Varying an antibody against a DUF503 protein

The surface covered by this antibody lies mostly along two helical stretches of a DUF503 domain-containing protein from a Clostridia bacterium. One is rich in arginine and lysine, while the other mixes polar and hydrophobic side chains, and neighbouring loops complete the patch.

The target sequence: MNSLRPGEKKKNMLVGTCFLTLYIHSSISLKDKRRVVQGLCHRLRKRFPVCVAEIDYQEYWQKAGLGVAYLSNESSQIYRVLQQVVNYVDCSADVEIVDFFIEIL

The starting antibody Fv: VH: QVQLQESGAGLVKPSETLSLTCGVAGGSDGSDFWSWIRQPPGKGLEWIGEIDWGGSTIYNPSLKSRVTISVDTSKSQFSLKLSSVTAADTAVYYCARDDYELGESSDQEYWGQGTLVTVSS VL: DIQMTQSPSILSASVGDRVTITCRASQSVLVRLAWYQQKPGKAPTLVIYDASNLQSGVPSRFSGTESGTEFTLTISSLQPDDFATYYCQQTNGYSDTFGQGTKLEIK

A model of the two together, with the target as the first chain:
Amino acid sequence: MNSLRPGEKKKNMLVGTCFLTLYIHSSISLKDKRRVVQGLCHRLRKRFPVCVAEIDYQEYWQKAGLGVAYLSNESSQIYRVLQQVVNYVDCSADVEIVDFFIEIL
Amino acid sequence: QVQLQESGAGLVKPSETLSLTCGVAGGSDGSDFWSWIRQPPGKGLEWIGEIDWGGSTIYNPSLKSRVTISVDTSKSQFSLKLSSVTAADTAVYYCARDDYELGESSDQEYWGQGTLVTVSS
Amino acid sequence: DIQMTQSPSILSASVGDRVTITCRASQSVLVRLAWYQQKPGKAPTLVIYDASNLQSGVPSRFSGTESGTEFTLTISSLQPDDFATYYCQQTNGYSDTFGQGTKLEIK
């Protein structure tokens, strides 16, 4: 029986999130933006053991908000993986990172 | 059913450009990743690079200065160009496709049968 | 650039044996490691993805494990169809790297 009682925490289960705000300067329509963002999300899922989705600015032609989540038992591993995601996105010619924020929940 | 076929010249002279295409039979229904991989005779596999459906590429750092991967969506073809070849570039060249793009629980990976390219005078 | 060191280069074994093949990464690849099987004259086929997940259609005698930067492919009871060359591949981050291969031969 591995259930937890009220008030108990599951030891060493941490979830980190990264919110990236992106600018897609070459995009001239929602279709263009969705193509770029979908491609980026698929590359991230292939390269990293993360969950990723567009979570904000869906109606903007040149702006996208990406949410990324990673589960680990160590906060240092979470920061390392999520920083690697940020660095990967920063190297992409398709987008510019306007801002990002990493948080352990 | 997705079927992949590599095609191009089987013999290339040193210092020239190796050029291959990968044709897609059976069509595409989504966002795919396309890869080129090579294998020198009797040796291991070497990843060359990949391209996504939007045309974004990532290349093996050791080959990056000589490689171009591109897509022609009107012909459903992916291509590889490798410039300034030497005998070390003699290999079987494979194209591969990964259908993970649709977020389905069942990932599918498809490889072509490979084509030998020999670099010789 | 992540180096993948695979061992042994050649493994001789008999039908029914339990065998292991090891792949070590020069730095963390997380779980982004795959194992491929290749028979002579054929393209590689995926056996294990994300270090430990069996690809559809692969027999349950195949398994993968991870410990730090070491990854193992285990075949619990070799069958005649399992004699082939095996490669690990990392896909973490910016590029892919294959191990140099392990040829699994009949003893």
């Amino acid at each position: 029986m591995n259930s937890l009682r009220p008030g108990e925490k599951k030891k060493n289960m941490l979830v980190g999130t990264c919110f990236l705000t992106l600018y897609i300067h070459s995009s001239i329509s929602l279709k263009d933006k969705r193509r770029v963002v979908q491609g980026l999300c698929h590359r991230l899922r292939k390269r990293f053991p993360v969950c990723v989705a567009e979570i904000d600015y869906q109606e903007y032609w040149q702006k996208a908000g990406l949410g990324v989540a990673y589960l680990s038992n160590e906060s240092s591993q979470i920061y390392r993986v999520l920083q690697q995601v940020v660095n990967y996105v920063d190297c992409s010619a398709d987008v510019e990172i306007v801002d990002f924020f990493i948080e352990i929940l | 059913q997705v079927q992949l076929q590599e095609s191009g010249a089987g013999l290339v002279k040193p210092s020239e450009t190796l050029s291959l295409t990968c044709g897609v039979a059976g069509g595409s229904d989504g966002s795919d990743f396309w890869s080129w991989i090579r294998q020198p005779p009797g040796k291991g596999l070497e990843w060359i690079g990949e391209i996504d459906w939007g045309g974004s590429t990532i290349y093996n750092p050791s080959l990056k200065s000589r490689v171009t991967i591109s897509v022609d969506t009107s012909k459903s073809q992916f291509s590889l160009k490798l410039s300034s070849v030497t005998a070390a570039d003699t290999a079987v060249y494979y194209c591969a496709r990964d259908d993970y793009e649709l977020g389905e629980s069942s990932d599918q990976e498809y490889w072509g049968q490979g084509t030998l390219v020999t670099v010789s005078s | 650039d992540i180096q993948m060191t695979q061992s042994p280069s050649i493994l001789s074994a008999s039908v029914g044996d339990r065998v292991t093949i090891t792949c070590r990464a020069s730095q963390s690849v997380l779980v982004r490691l795959a194992w491929y099987q290749q028979k002579p004259g054929k393209a590689p086929t995926l056996v294990i993805y994300d270090a430990s997940n069996l690809q559809s259609g692969v027999p349950s005698r195949f398994s993968g494990t991870e410990s730090g930067t070491e990854f193992t492919l285990t075949i619990s009871s070799l069958q005649p169809d399992d004699f082939a060359t095996y490669y690990c591949q990392q896909t973490n981050g910016y590029s892919d790297t294959f191990g140099q291969g392990t040829k699994l031969e009949i003893k």

Nothing was measured at the bench, and both the structures and the outcomes here are computer predictions. Antibody residues are labelled heavy or light, and numbering runs sequentially along each chain. Each candidate was made from the best design so far, the baseline, and compared with it.

The first candidate carried light R32S, in CDR-L1, and its predicted outcome was a loss of affinity. Neither it nor the starting antibody could be placed reliably on the target, so contacts could not explain the cost of trading a long, charged side chain for a small one.

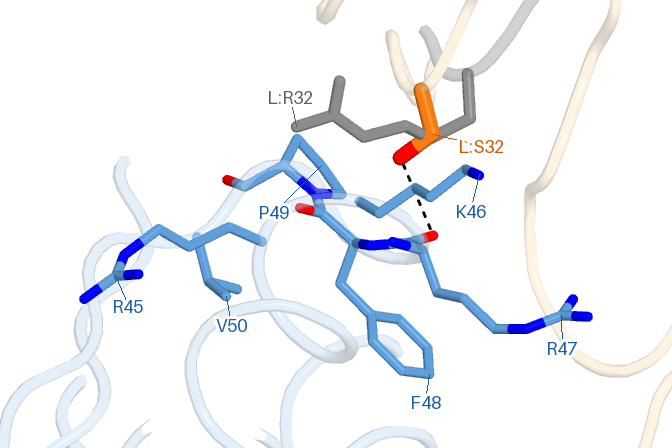
Light R32S near target R45, R47, F48 and P49, with the old side chain in gray, the new one in orange and target residues in blue. Dashes in these pictures mark polar contacts in a single prediction; the text goes by what most predictions agree on, which may be fewer bonds.

With light R32Y swapped in, the antibody ended up a weaker predicted binder. Its position on the target remained uncertain, leaving the aromatic ring's effect unexplained. The starting design stayed as the baseline.

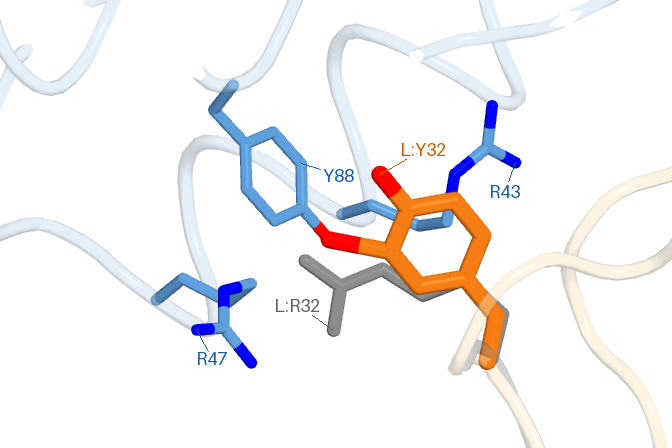
Light R32Y with target R43, R47 and Y88, the old binder laid onto the new pose.

Light N92R, in CDR-L3, seemed to help modelled binding. The antibody now took up a defined position, with the arginine lying against target F48 and hydrogen bonding to target Q84. A longer side chain probably reached both the loop and the helix more easily than asparagine could. This became the baseline.

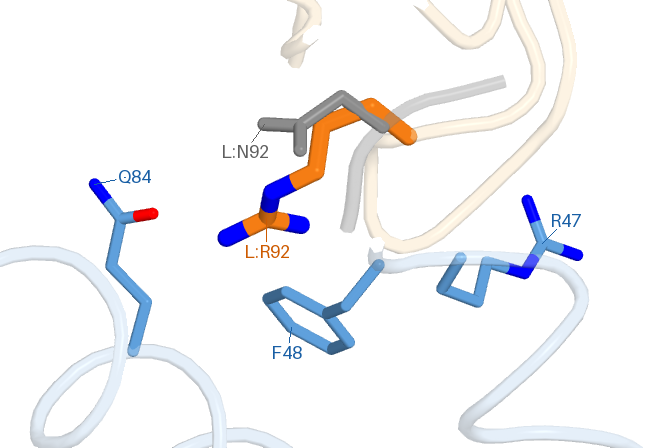
Light N92R with target R47, F48 and Q84.

With heavy Y100L, in CDR-H3, predicted target engagement was comparable to the baseline. Tyrosine and leucine both rested against target H42, suggesting that this contact needed neither a ring nor a hydroxyl. The baseline was unchanged.

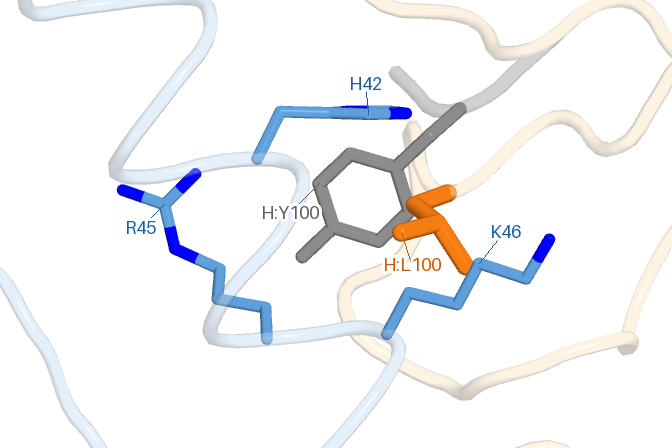
Heavy Y100L with target H42, R45 and K46.

Heavy D32Y/F33Y with light R92Y made little difference to predicted binding. In CDR-H1, heavy position 32 had no lasting contact before or after, while heavy Y33 added target K46 to the phenylalanine's contacts with H42 and R43. Light Y92 preserved the contact with target F48 and the hydrogen bond to Q84, and added packing on P49 and Q84.

Elsewhere, new packing appeared on target Q38, G39 and Y88, but target R43 lost interactions with heavy E50, S56 and I58. The gains and losses may have cancelled, and the candidate was set aside.

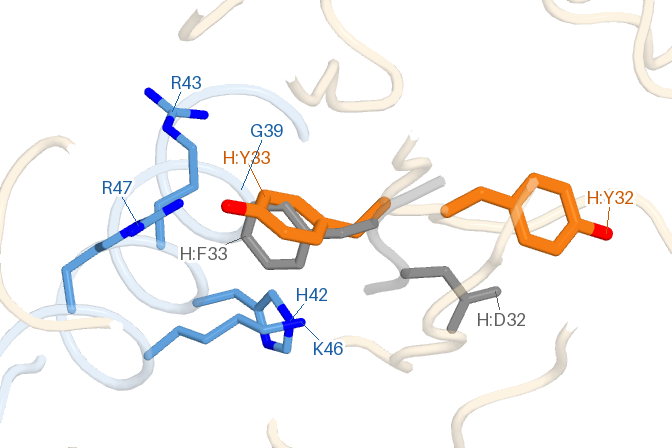
Heavy D32Y/F33Y with target G39, H42, R43, K46 and R47.

For heavy F33I, the prediction was a gain of affinity. Isoleucine kept the contacts with target H42 and R43 and also reached K46. Tyrosine had reached that lysine too, so the benefit may have come from the fit of a compact, branched side chain more than from the extra contact. The mutation was carried forward.

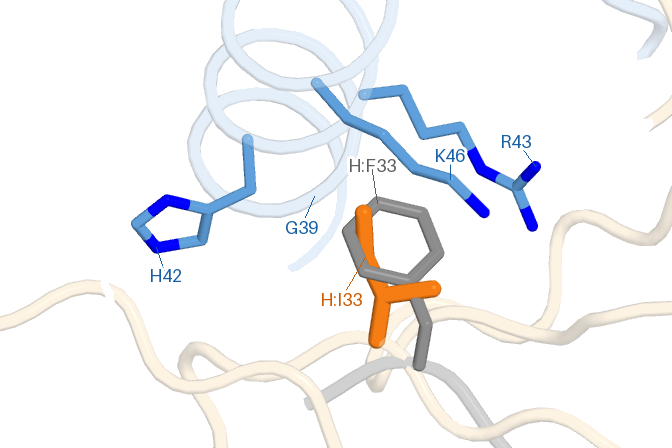
Heavy F33I with target G39, H42, R43 and K46.

Swapping in heavy S31K/I58Y and light R32S gave a far weaker predicted binder, with no dependable placement. In the baseline, heavy S31 made a backbone hydrogen bond to target H42, and heavy I58 leaned on target R43. Light R32 hydrogen bonded to the backbone of target R45 and F48 while lying across R47, F48 and P49. Serine could hardly span that stretch, and lysine brought positive charge toward a basic helix, but their separate costs were unknown. The set was dropped.

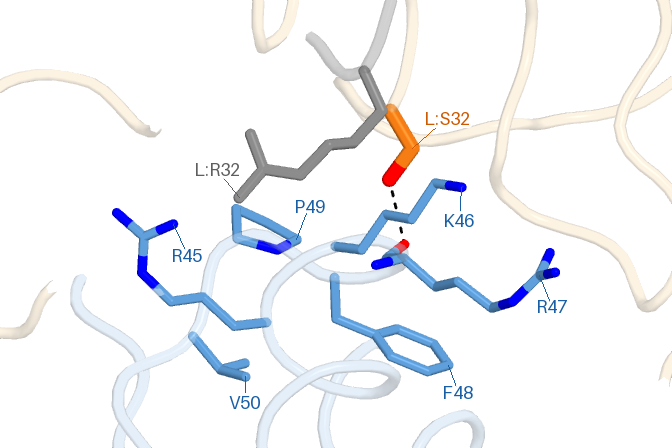
Light R32S beside the target stretch from R45 to V50.

Heavy G54V with light R32W/T91W appeared to hurt predicted binding badly, leaving the complex unresolved. Heavy G54 had grazed target R35 and D94, and light R32 had gripped the backbone around target F48. Light T91 had packed against target K46 and made a backbone hydrogen bond to R47. All three replacements added bulk, so crowding was a plausible cause. None was kept.

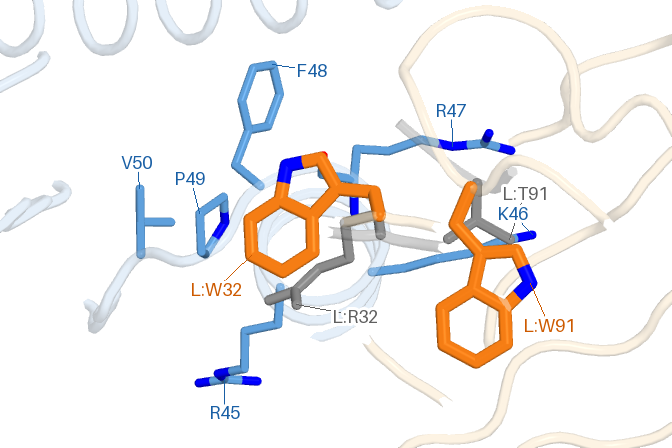
Light R32W/T91W with target R45 through V50, the variant laid onto the earlier design's pose.

With heavy G55R, in CDR-H2, computed target engagement fell far below the baseline. The glycine had no persistent target contact, and the mutant had no reliable pose, so contacts offered no explanation. The loop may have needed glycine's backbone freedom.

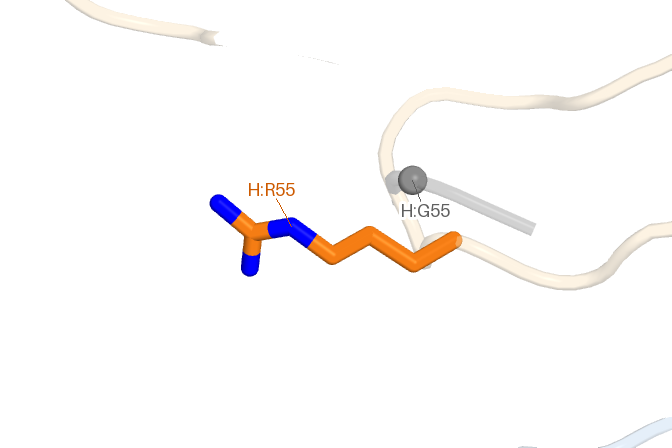
Heavy G55R, with no target residue close enough to be drawn.

Light L30F made predicted binding much weaker. This CDR-L1 leucine had nestled against target P49 and V81, whereas the phenylalanine version could not be positioned with confidence. Both side chains are hydrophobic, so the rigid ring was probably a poor shape for that small patch. Leucine stayed.

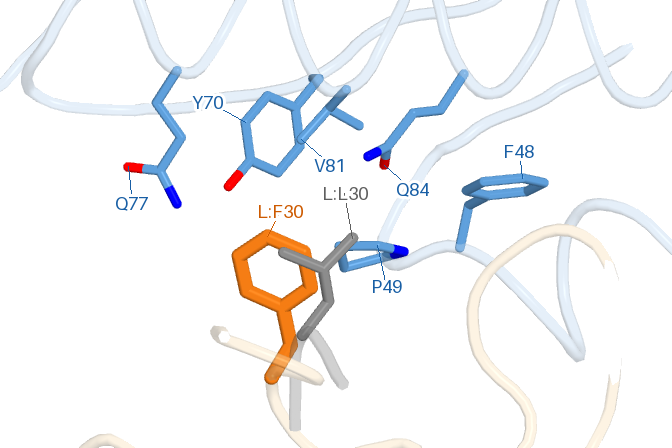
Light L30F with target F48, P49, V81 and Q84.

Heavy D32Y/Y100L came together with light Y94F, and the predicted outcome was a large gain of affinity. Heavy position 32 only brushed target H42 before and after, and heavy L100 preserved the tyrosine's packing on target H42 and R45. Light F94, in CDR-L3, kept target Y88 and added C91. Elsewhere, heavy W53 gained a backbone hydrogen bond to target R35 and packing on Q38, while heavy S31 now bonded to target H42 through its side chain instead of its backbone.

Losing a hydroxyl may have let light F94 sit more snugly against the helix, but that mutation was not tested alone, so the credit belonged to the set. All three entered the baseline.

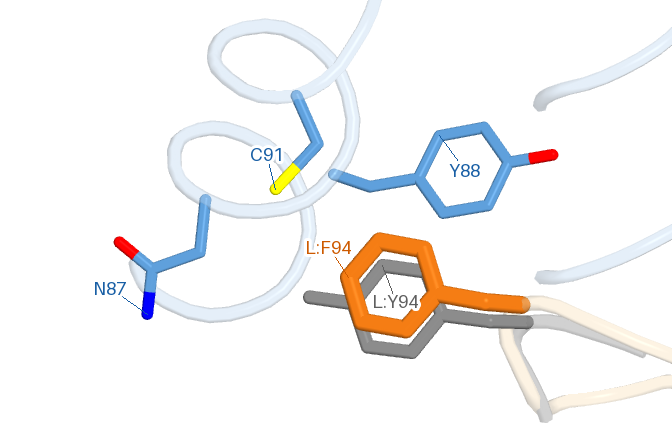
Light Y94F with target N87, Y88 and C91.

With light L30V swapped in, the antibody was expected to bind far more weakly and lost its well-defined position. Valine may have been too short to cover target P49 and V81 as leucine had. Together with the phenylalanine result, this suggested a narrow preference for the size and shape of leucine, which was retained.

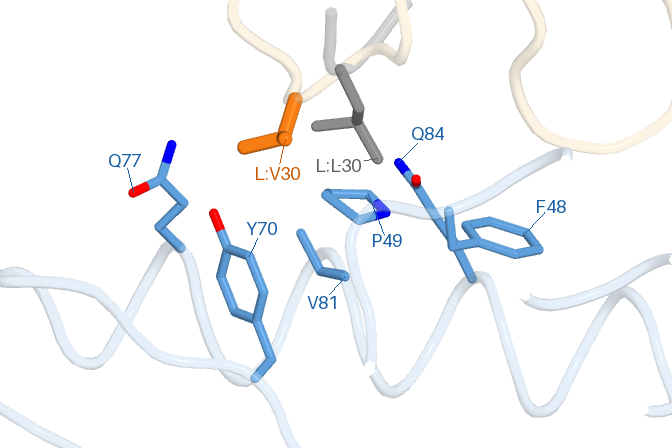
Light L30V with target F48, P49, V81 and Q84.

Heavy D107Q, in CDR-H3, seemed to hurt modelled binding severely. The aspartate had only skimmed target H42, and glutamine made no regular contact. Farther away, heavy E50 lost its salt bridge and packing with target R43, and heavy D52 came close to the like-charged target D94. A new salt bridge from heavy D98 to target K46 apparently did not compensate. The damage looked indirect, and the baseline stood.

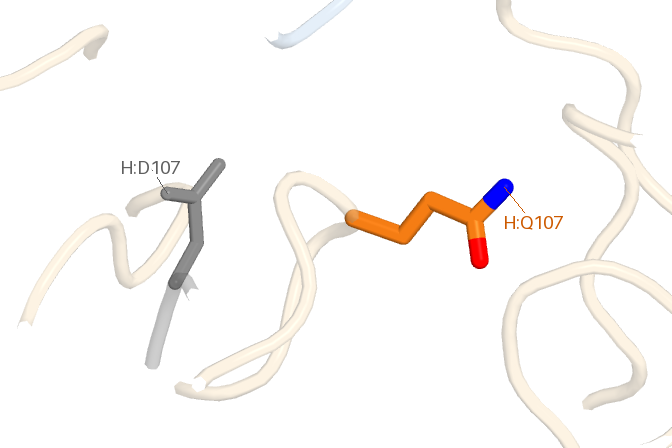
Heavy D107Q, the old binder laid onto the new pose, with no target residue close enough to be drawn.

The effect of heavy S56G on predicted engagement was a steep reduction. This CDR-H2 serine had hydrogen bonded to target R43 and D94, which glycine scarcely touched. Heavy E50 again lost target R43, heavy D52 approached target D94, and heavy W53 lost its bond to target R35, although heavy I58 gained packing on target Y88. The serine, which was kept, probably helped organize this charged cluster through its hydroxyl.

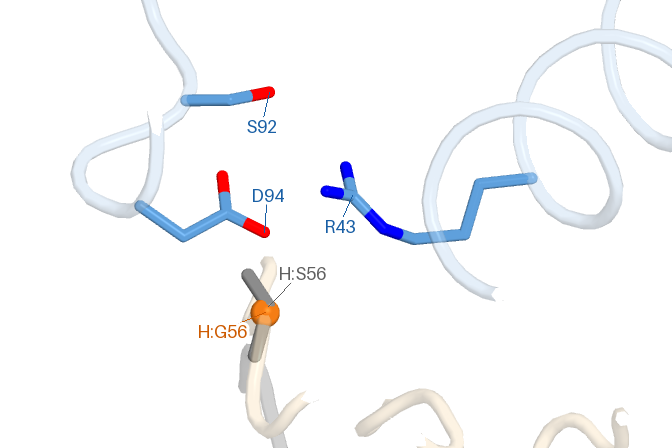
Heavy S56G with target R43, S92 and D94.

Heavy S56N with light G93W/F94W made computed binding far weaker, and no trustworthy pose emerged. Before mutation, heavy S56 had bonded to target R43 and D94, light G93 had made a backbone hydrogen bond to target R47, and light F94 had covered target Y88 and C91. Adjacent tryptophans may have overfilled the site, or asparagine may have upset the hydrogen bonding. The set was discarded.

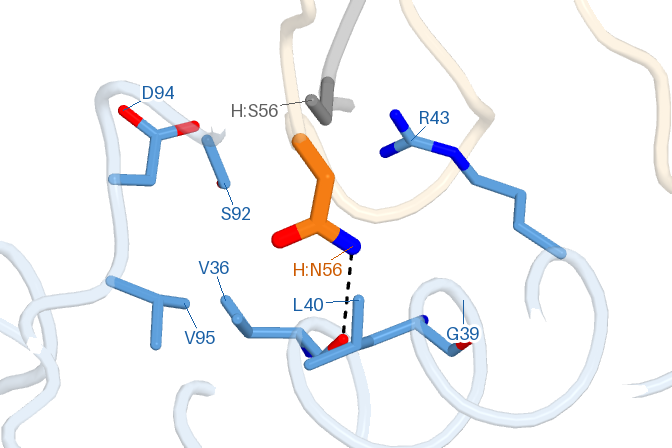
Heavy S56N with target G39, R43, S92 and D94.

For heavy S31H/L100T with light F94V, the prediction was a large loss of affinity, with the antibody's placement in doubt. The mutations replaced the serine bonded to target H42, the leucine against target H42 and R45, and the ring on target Y88 and C91. Threonine and valine offered less hydrophobic surface, which may have mattered, but no single change could be blamed. The baseline held.

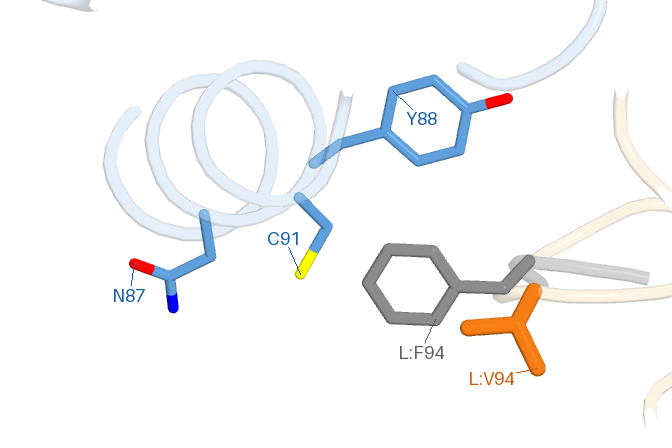
Light F94V with target N87, Y88 and C91, the variant laid onto the earlier design's pose.

Swapping in heavy G54E/D98N and light F94Y left a much weaker predicted binder with no clear pose. Heavy G54 had lightly touched target R35, V36 and G39, and heavy D98 had sat at the edge of target H42 and K46. Crowding by glutamate, lost negative charge near the lysine, or the hydroxyl returning beside target Y88 and C91 could each have contributed. None was adopted.

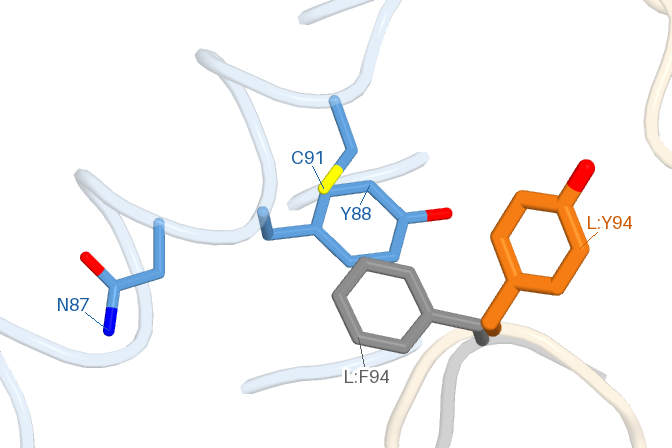
Light F94Y with target N87, Y88 and C91, the variant laid onto the earlier design's pose.

Heavy D52N, in CDR-H2, appeared to hurt predicted binding greatly and was rejected. The aspartate had packed against target G39 and R43 and formed a salt bridge with the arginine, while the mutant could not be placed securely. Asparagine is nearly the same size but neutral, making lost charge the likely cause.

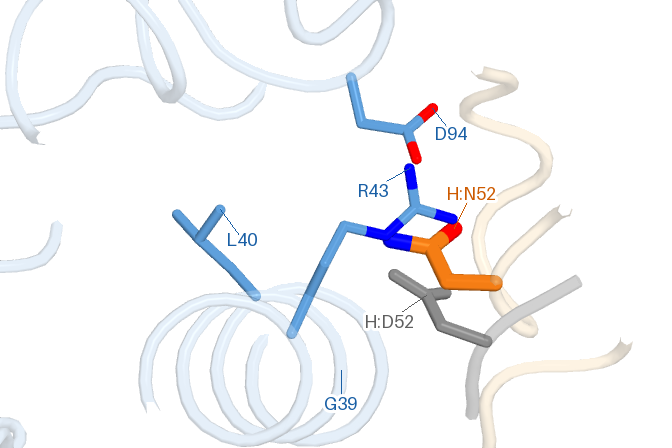
Heavy D52N with target G39, L40, R43 and D94.

The best design of the series carried heavy D32Y/F33I/Y100L and light N92R/Y94F. It ranked far above the start in predicted binding and had a confidently modelled interface.

Its sequence: VH: QVQLQESGAGLVKPSETLSLTCGVAGGSDGSYIWSWIRQPPGKGLEWIGEIDWGGSTIYNPSLKSRVTISVDTSKSQFSLKLSSVTAADTAVYYCARDDLELGESSDQEYWGQGTLVTVSS VL: DIQMTQSPSILSASVGDRVTITCRASQSVLVRLAWYQQKPGKAPTLVIYDASNLQSGVPSRFSGTESGTEFTLTISSLQPDDFATYYCQQTRGFSDTFGQGTKLEIK

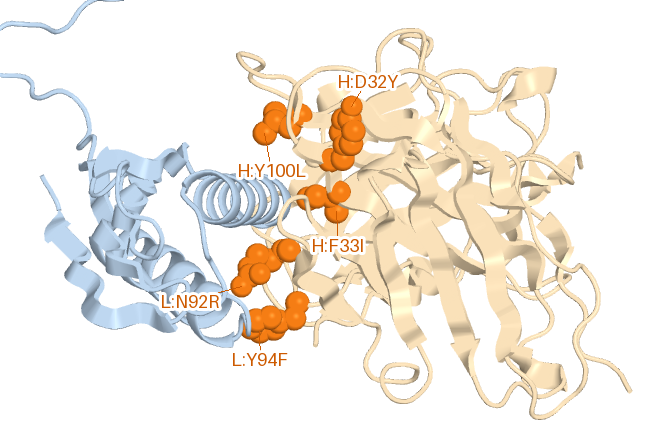
The whole final complex, with the target in pale blue, the binder in pale orange and side chains that differ from the start as orange spheres.

Against this target, the predictions favored acidic side chains facing the basic helix. Heavy E50 paired with target R43, K46 and R47, heavy D52 with target R43, and light D96 with target K46 and R47. Hydrogen bonds surrounded these pairs, from heavy S56 to target R43 and D94, from heavy S31 to target H42, and from the long light R32 to the target backbone at the helix's end.

For packing, they favored isoleucine at heavy 33 against target H42 and R43, and leucine at light 30 against target P49 and V81. The best combination also placed light F94 on target Y88 and C91. Light 92 appeared to suit a side chain long enough to reach target F48, and heavy 100 accepted leucine or tyrosine.

The predictions argued against neutralizing heavy D52 or D107, removing the hydroxyl of heavy S56, replacing light R32 or resizing light L30. They also favored keeping glycine at heavy 55 and, less certainly because they were changed only in combinations, at heavy 54 and light 93.